The starting design is a nanobody whose three CDR loops rest against helices and neighbouring loops of a bacterial polymerase nucleotidyl transferase domain-containing protein. All structures and binding effects here are computed, not measured.

Target sequence: MNKAIIDEAAAVLKSVLTDEFGDGIELTMFGSAVRGTYDRESDIDILVLLPFEPTTNIEETIFGIAFDIELKYNIVFGLIVYSGRFWNSELAATMPLHRNIEREGARI

Starting binder sequence: QVQLVESGGGLVQPGGRLRLSCAASGFTGPIGLAQWYRQSPGTERELVAAISRGGYFIDYGDSVKGRFTISRDNAKTTVYLEMNSLKPEDTATYYCSAYHGTDEYWGRGTQVTVSS

The predicted pose of the binder on its target:
């Protein structure tokens, strides 16, 4: 699996989610895909921020869209879904994950 | 500048039907997630139905499943709620909402009254 395939799959995910939910969503790649330490078995880690509160049904829809792309590109996404409101809260700012993504995440 | 205007409300007998429309104007791009909410006096606003732009996501409140259908016409920038088998409990002000960027916009509402 190479960076070109990863970038294309991430761009398709961004495009489909933006088309469905609007341009208020944000996608940020993090983890091994950004650091260049991924291999064939690595997840492609992506933070998805929504302008509304994610319900279980909304999350399941997002995961279903991602699954179709995973099959097409033979990759596995590691999606984490939050609202932008939560992600920008003082509580979220204390999370190690938040600090890592703010330091090294790559906006898609 | 984004404006949502609901129409189609009115007085109807139990078992009747209505079709609500939510017309959007002033958008500089497509609306994404669109929703119908309702509220009766003395109660909290509740979700009735939601639909994403391409229809990958459609959801309904439990009390309306099987009776109401949300749809949209993206060319007309309009969202619909088909309401069948109406009950007195469906009496409420119905509001359309939608997201543009990170902001949520609301219409003024349209009254639906179901009474014998």
């Amino acid at each position: 699996m190479n960076k070109a395939i990863i970038d294309e799959a991430a761009a398709v995910l961004k495009s489909v989610l933006t088309d469905e939910f609007g341009d208020g969503i944000e996608l940020t790649m993090f983890g091994s895909a950004v650091r260049g330490t991924y291999d064939r078995e690595s997840d492609i880690d992506i933070l998805v921020l929504l302008p509304f509160e994610p319900t279980t049904n909304i999350e399941e829809t997002i995961f279903g869209i991602a699954f179709d792309i995973e099959l097409k590109y033979n990759i596995v996404f590691g999606l984490i879904v939050y609202s932008g409101r939560f992600w920008n809260s003082e509580l979220a700012a204390t999370m190690p994950l938040h600090r890592n993504i703010e330091r090294e995440g790559a906006r898609i | 500048q984004v404006q949502l205007v609901e129409s189609g409300g009115g007085l109807v007998q139990p078992g009747g039907r209505l079709r609500l429309s939510c017309a959007a104007s002033g958008f500089t791009g497509p609306i994404g997630l669109a929703q119908w909410y309702r509220q009766s006096p003395g109660t909290e606003r509740e979700l009735v139905a939601a639909i994403s732009r391409g229809g990958y996501f459609i959801d309904y409140g439990d009390s309306v499943k099987g009776r109401f259908t949300i749809s949209r016409d993206n060319a007309k920038t309009t969202v619909y709620l088909e309401m069948n088998s109406l009950k007195p409990e469906d009496t409420a002000t119905y509001y359309c909402s939608a997201y543009h960027g990170t902001d949520e916009y609301w219409g003024r509402g349209t009254q639906v009254t179901v009474s014998s």

Numbering runs sequentially along each chain, without an antibody scheme. In the binder's CDR2, residues S52 to Y56 hydrogen-bond with target E20, F57 lies against target F21, N57, I58 and T61, and D59 hydrogen-bonds with target N57. From CDR1, L33 touches target F21 and F52. From CDR3, Y99 covers target P51 and F52, and T102 also meets that proline.

Would the L33R+R53L+Y99V variant hurt the binder's grip on the target? Yes, it is predicted to weaken binding greatly, and it is dropped. The original residues touched target E20, F21, P51 and F52, whereas the variant has no reliable bound position. Placing a charge beside two phenylalanines may be costly, but this step cannot separate the substitutions.

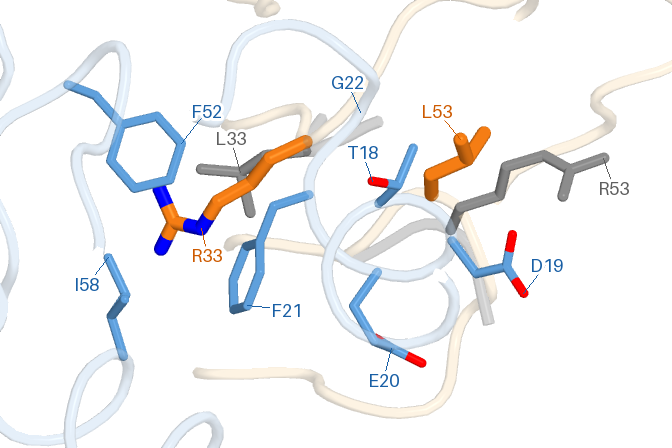
L33R and R53L near target E20, F21 and F52, with old side chains gray, new ones orange and target residues blue. Only one of the repeated predictions is pictured each time, with dashes for its possible hydrogen bonds; only those that persist from model to model count as bonds in the text.

Does G32I+G55R+Y99L favour binding or disfavour it? It strongly disfavours predicted binding, so the starting design stays. Binder G32 grazed target E20 to G22, G55 made a backbone hydrogen bond to target E20, and Y99 covered target P51 and F52. The variant cannot be placed with confidence. Crowding where the glycines were, or loss of the aromatic ring, could contribute.

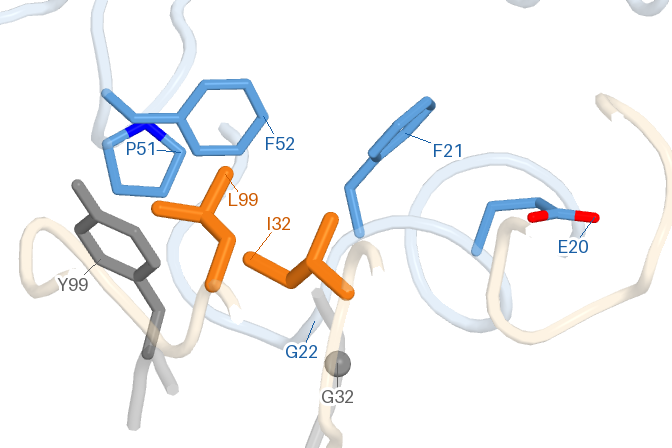
G32I and Y99L with target E20, F21, G22, P51 and F52.

Does the R53G variant gain or lose affinity for the target? It gains predicted affinity and becomes the best design so far. Glycine gives up arginine's packing against target E20 but keeps the backbone-to-backbone hydrogen bond. Binder L33 gains its own backbone bond to that glutamate, and binder P30 reaches target T18 and D19. Meanwhile, binder G55 loses its bond, and binder S52 and F57 leave target F21. A more flexible CDR2 may let the binder settle differently.

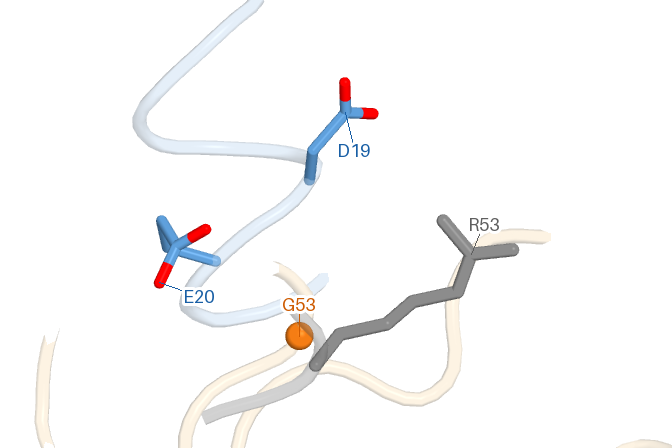
R53G beside target D19 and E20.

Can you tell me whether G29K improves or worsens binding? Neither; it looks neutral in the prediction and is not kept. Where glycine in CDR1 only brushed target D23, lysine packs against it and forms a salt bridge. However, binder P30 loses target T18 and D19, which may cancel the benefit.

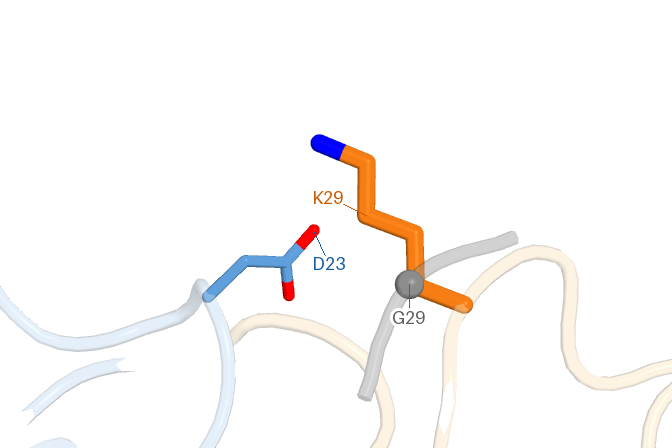
G29K beside target D23.

Would I31M+L33K+Y56L hurt the binder's grip? Yes, modelled binding is far weaker, and the variant is discarded. Binder I31 scarcely met target G22, but L33 engaged target E20 and F52, and Y56 engaged target E20 and I65. No dependable arrangement replaces these contacts. A charge at binder position 33 is again a suspect, though not an isolated one.

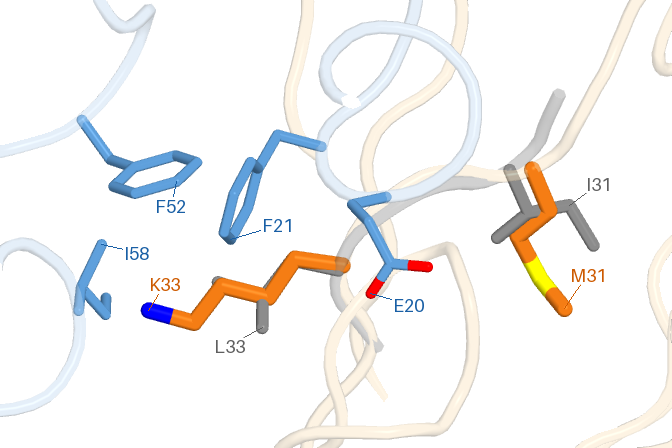
L33K and I31M laid onto the earlier design's pose, with target E20, F21, F52 and I58.

Does S52G favour binding or disfavour it? It favours predicted binding and joins R53G in the best design so far. Serine's hydrogen bond and packing with target E20 disappear, leaving only a faint touch. In exchange, the backbones of binder G55 and F57 bond to that glutamate, and binder Y56 reaches target V16. Removing the side chain probably lets the loop close around the carboxylate, a natural partner for backbone NH groups.

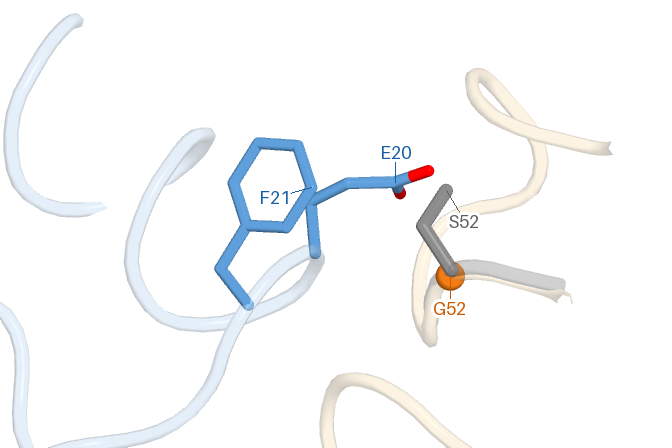
S52G beside target E20 and F21.

Does the L33R variant gain or lose affinity? It loses a great deal of predicted affinity, so leucine stays. Leucine packed against target F52 and shared a backbone bond with target E20; arginine only skims both. Binder I58 gains a backbone bond to target N57, but Y99 leaves target P51 and F52, and binder G101 loses a backbone bond it had formed with target D23. A long, charged side chain seems to suit this hydrophobic patch poorly and to dislodge CDR3.

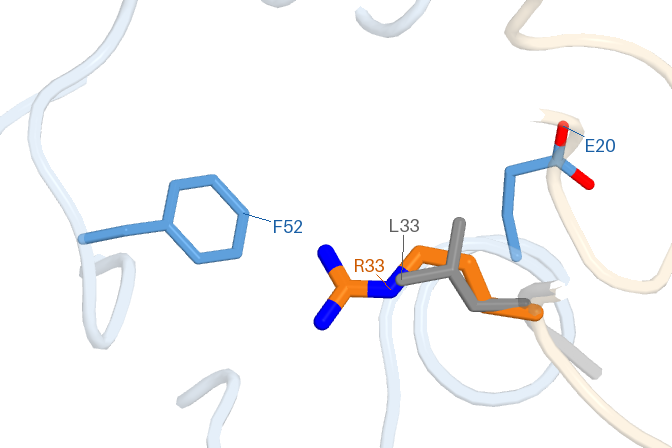
L33R with target E20 and F52, the old binder laid onto the new pose.

Can you tell me whether Y56L+D59G+T102P improves or worsens binding? It sharply worsens computed binding and is set aside. Leucine keeps tyrosine's contacts with target E20 and I65 but misses V16. Glycine loses the hydrogen bond to target N57, and proline only grazes target G24 and P51, where threonine packed against the latter. Any of these losses could matter.

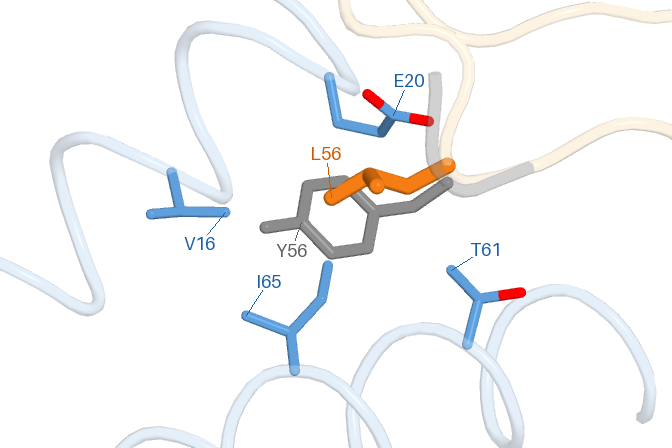
Y56L with target V16, E20, T61 and I65.

Would I31L hurt the binder's grip? No, binding is expected to hold about steady, and the substitution is not adopted. Neither side chain at this CDR1 position keeps a lasting contact with the target, which probably explains why exchanging similar hydrophobic residues matters so little.

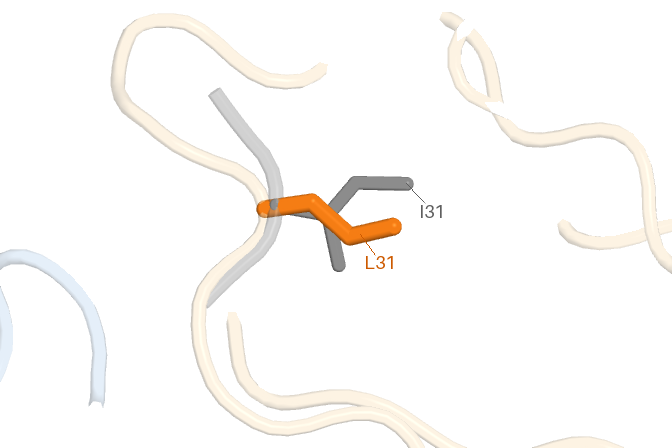
I31L, with no target residue close enough to draw.

Does L33P favour binding or disfavour it? It heavily disfavours modelled binding and is rejected. Proline rests against target F21 and G22, giving up the packing with target F52 and the backbone bond with target E20, plausibly because it has no backbone NH. As with arginine, binder I58 gains a bond to target N57 while binder Y99 and G101 lose their contacts. Being nonpolar is evidently not enough here.

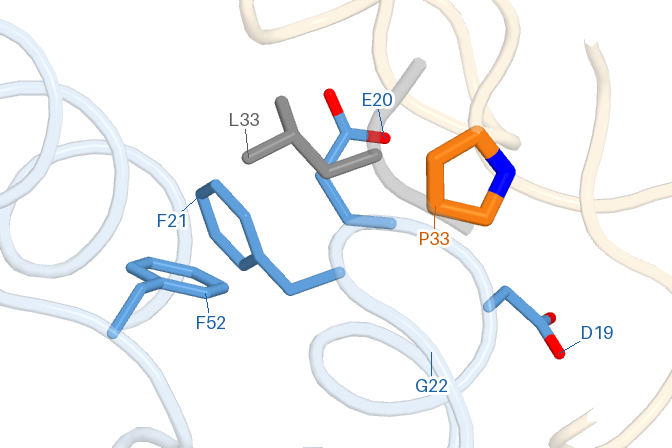
L33P with target E20, F21, G22 and F52.

Does the G29K+G54R+Y56I variant gain or lose affinity? It gains predicted affinity, and all three substitutions enter the best design so far. Lysine now touches target D23. Arginine keeps the backbone bond to target E20, adds packing against target V16 and D19, and forms a salt bridge with the latter. Isoleucine trades target V16 for T61 while retaining E20 and I65, and binder G53 adds a backbone bond to target E20. Positive charge plausibly suits this acidic edge, but no single substitution can take the credit.

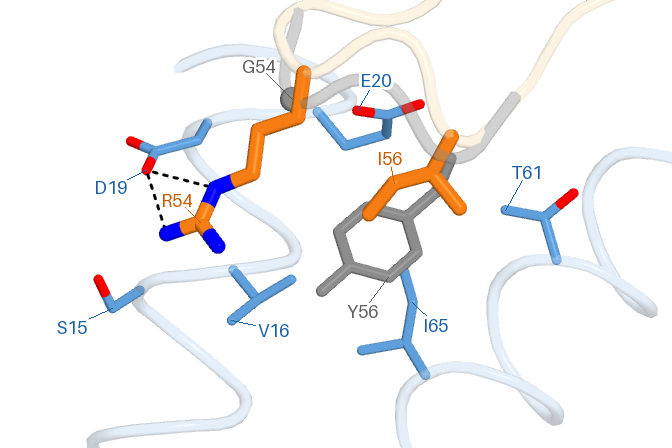
Y56I and G54R with target V16, D19, E20, T61 and I65.

Can you tell me whether G52M improves or worsens binding? It worsens predicted binding severely, so glycine remains. Glycine made only glancing contact with target E20, and with methionine no convincing complex emerges. Since even serine fares worse than glycine, the loop probably needs this space empty.

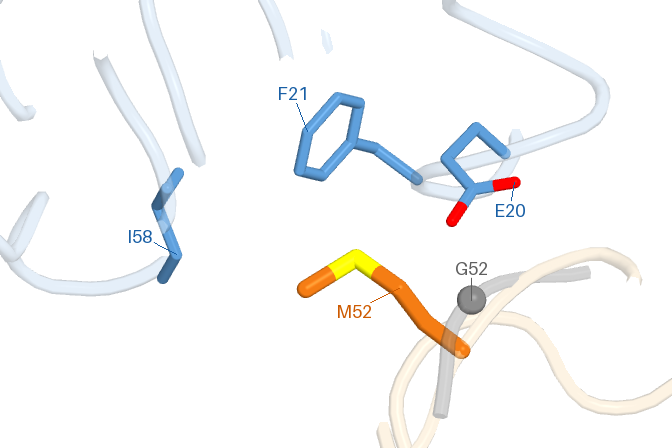
G52M with target E20, F21 and I58.

Would G52E+I56W+G101H hurt the binder's grip? Yes, computed binding falls steeply, and none of the three is kept. Binder I56 lay against target E20, T61 and I65, and G101 bonded to target D23; the variant's placement is uncertain. Glutamate at binder position 52 could both crowd and repel target E20, although the two bulky rings may also interfere.

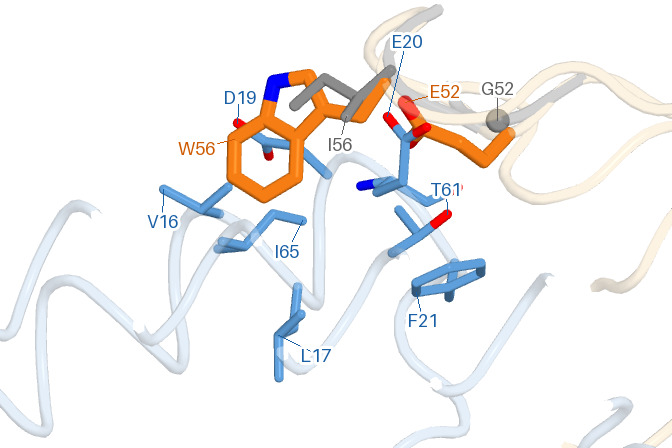
I56W and G52E laid onto the earlier design's pose, with target V16, E20, F21, T61 and I65.

Does Y99P favour binding or disfavour it? It disfavours predicted binding, and tyrosine stays. Proline still meets target F52 but loses target P51, as does binder T102. The broad aromatic ring seems better able to span both target residues, and proline may also reshape CDR3.

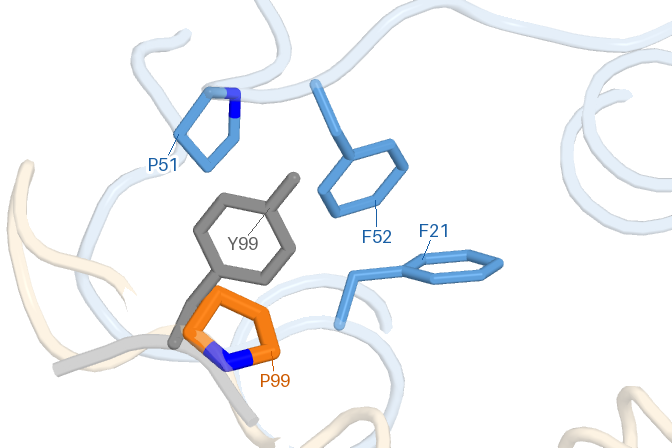
Y99P with target F21, P51 and F52.

Does the T102I variant gain or lose affinity? Neither; predicted affinity is about unchanged, and threonine is retained. Both branched side chains lean on target P51, suggesting that this contact needs neither the hydroxyl nor extra hydrophobicity.

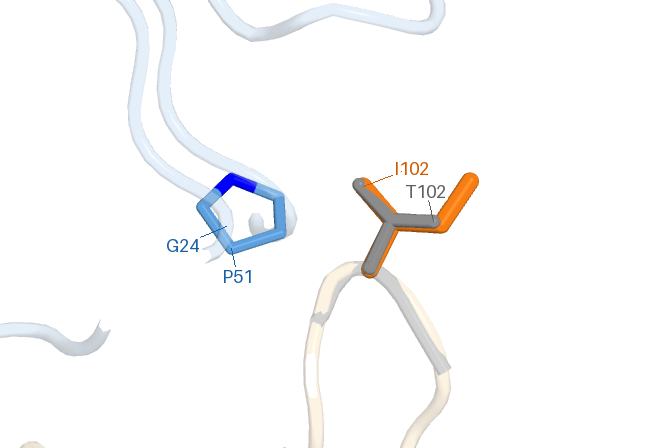
T102I beside target G24 and P51.

Can you tell me whether K29G+R54G+I56R improves or worsens binding? It worsens modelled binding and is not carried forward. The glycines give up packing with target D23, V16 and D19 and the D19 salt bridge, though binder G54 gains a backbone bond to that aspartate. Arginine forms a salt bridge with target D68 but loses target T61. Binder G53 also loses a bond to target E20, while D59 adds packing against target N57. The new contacts apparently fail to repay the combined losses.

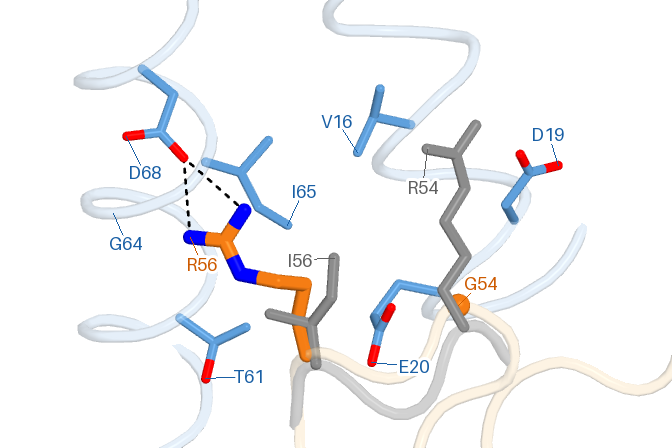
I56R and R54G with target V16, D19, E20, T61, I65 and D68.

The best design overall is G29K+S52G+R53G+G54R+Y56I. It is predicted to bind far better than the start, with a confidently modelled interface.

Final binder sequence: QVQLVESGGGLVQPGGRLRLSCAASGFTKPIGLAQWYRQSPGTERELVAAIGGRGIFIDYGDSVKGRFTISRDNAKTTVYLEMNSLKPEDTATYYCSAYHGTDEYWGRGTQVTVSS

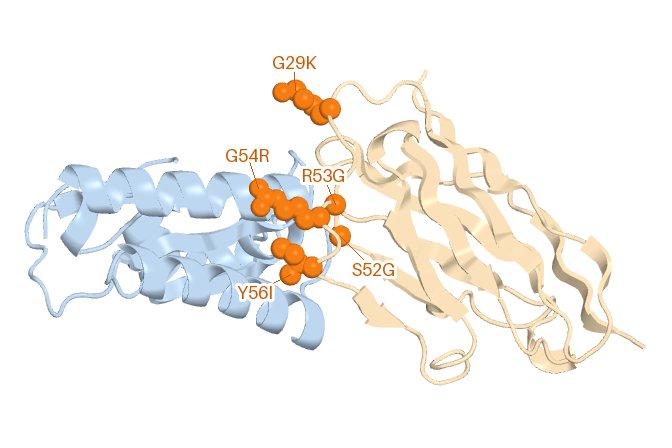
The whole final complex, with the target pale blue, the binder pale orange and side chains that differ from the start as orange spheres.

The predictions favour a binder that wraps target E20 in CDR2 backbone hydrogen bonds, with glycine at binder positions 52 and 53. They also favour leucine at binder position 33, bonding to target E20 and packing against target F52, and tyrosine at 99, spanning target P51 and F52. Binder K29, R54 and I56 are favoured as a set, offering positive charge near target D23 and D19 and a hydrophobic side chain to target T61 and I65. Binder F57, D59 and G101 complete the interface, though none is tested alone, while positions 31 and 102 tolerate the modest swaps tried. The changes to avoid, by these predictions, are bulk at 52, positive charge or proline at 33, and proline at 99.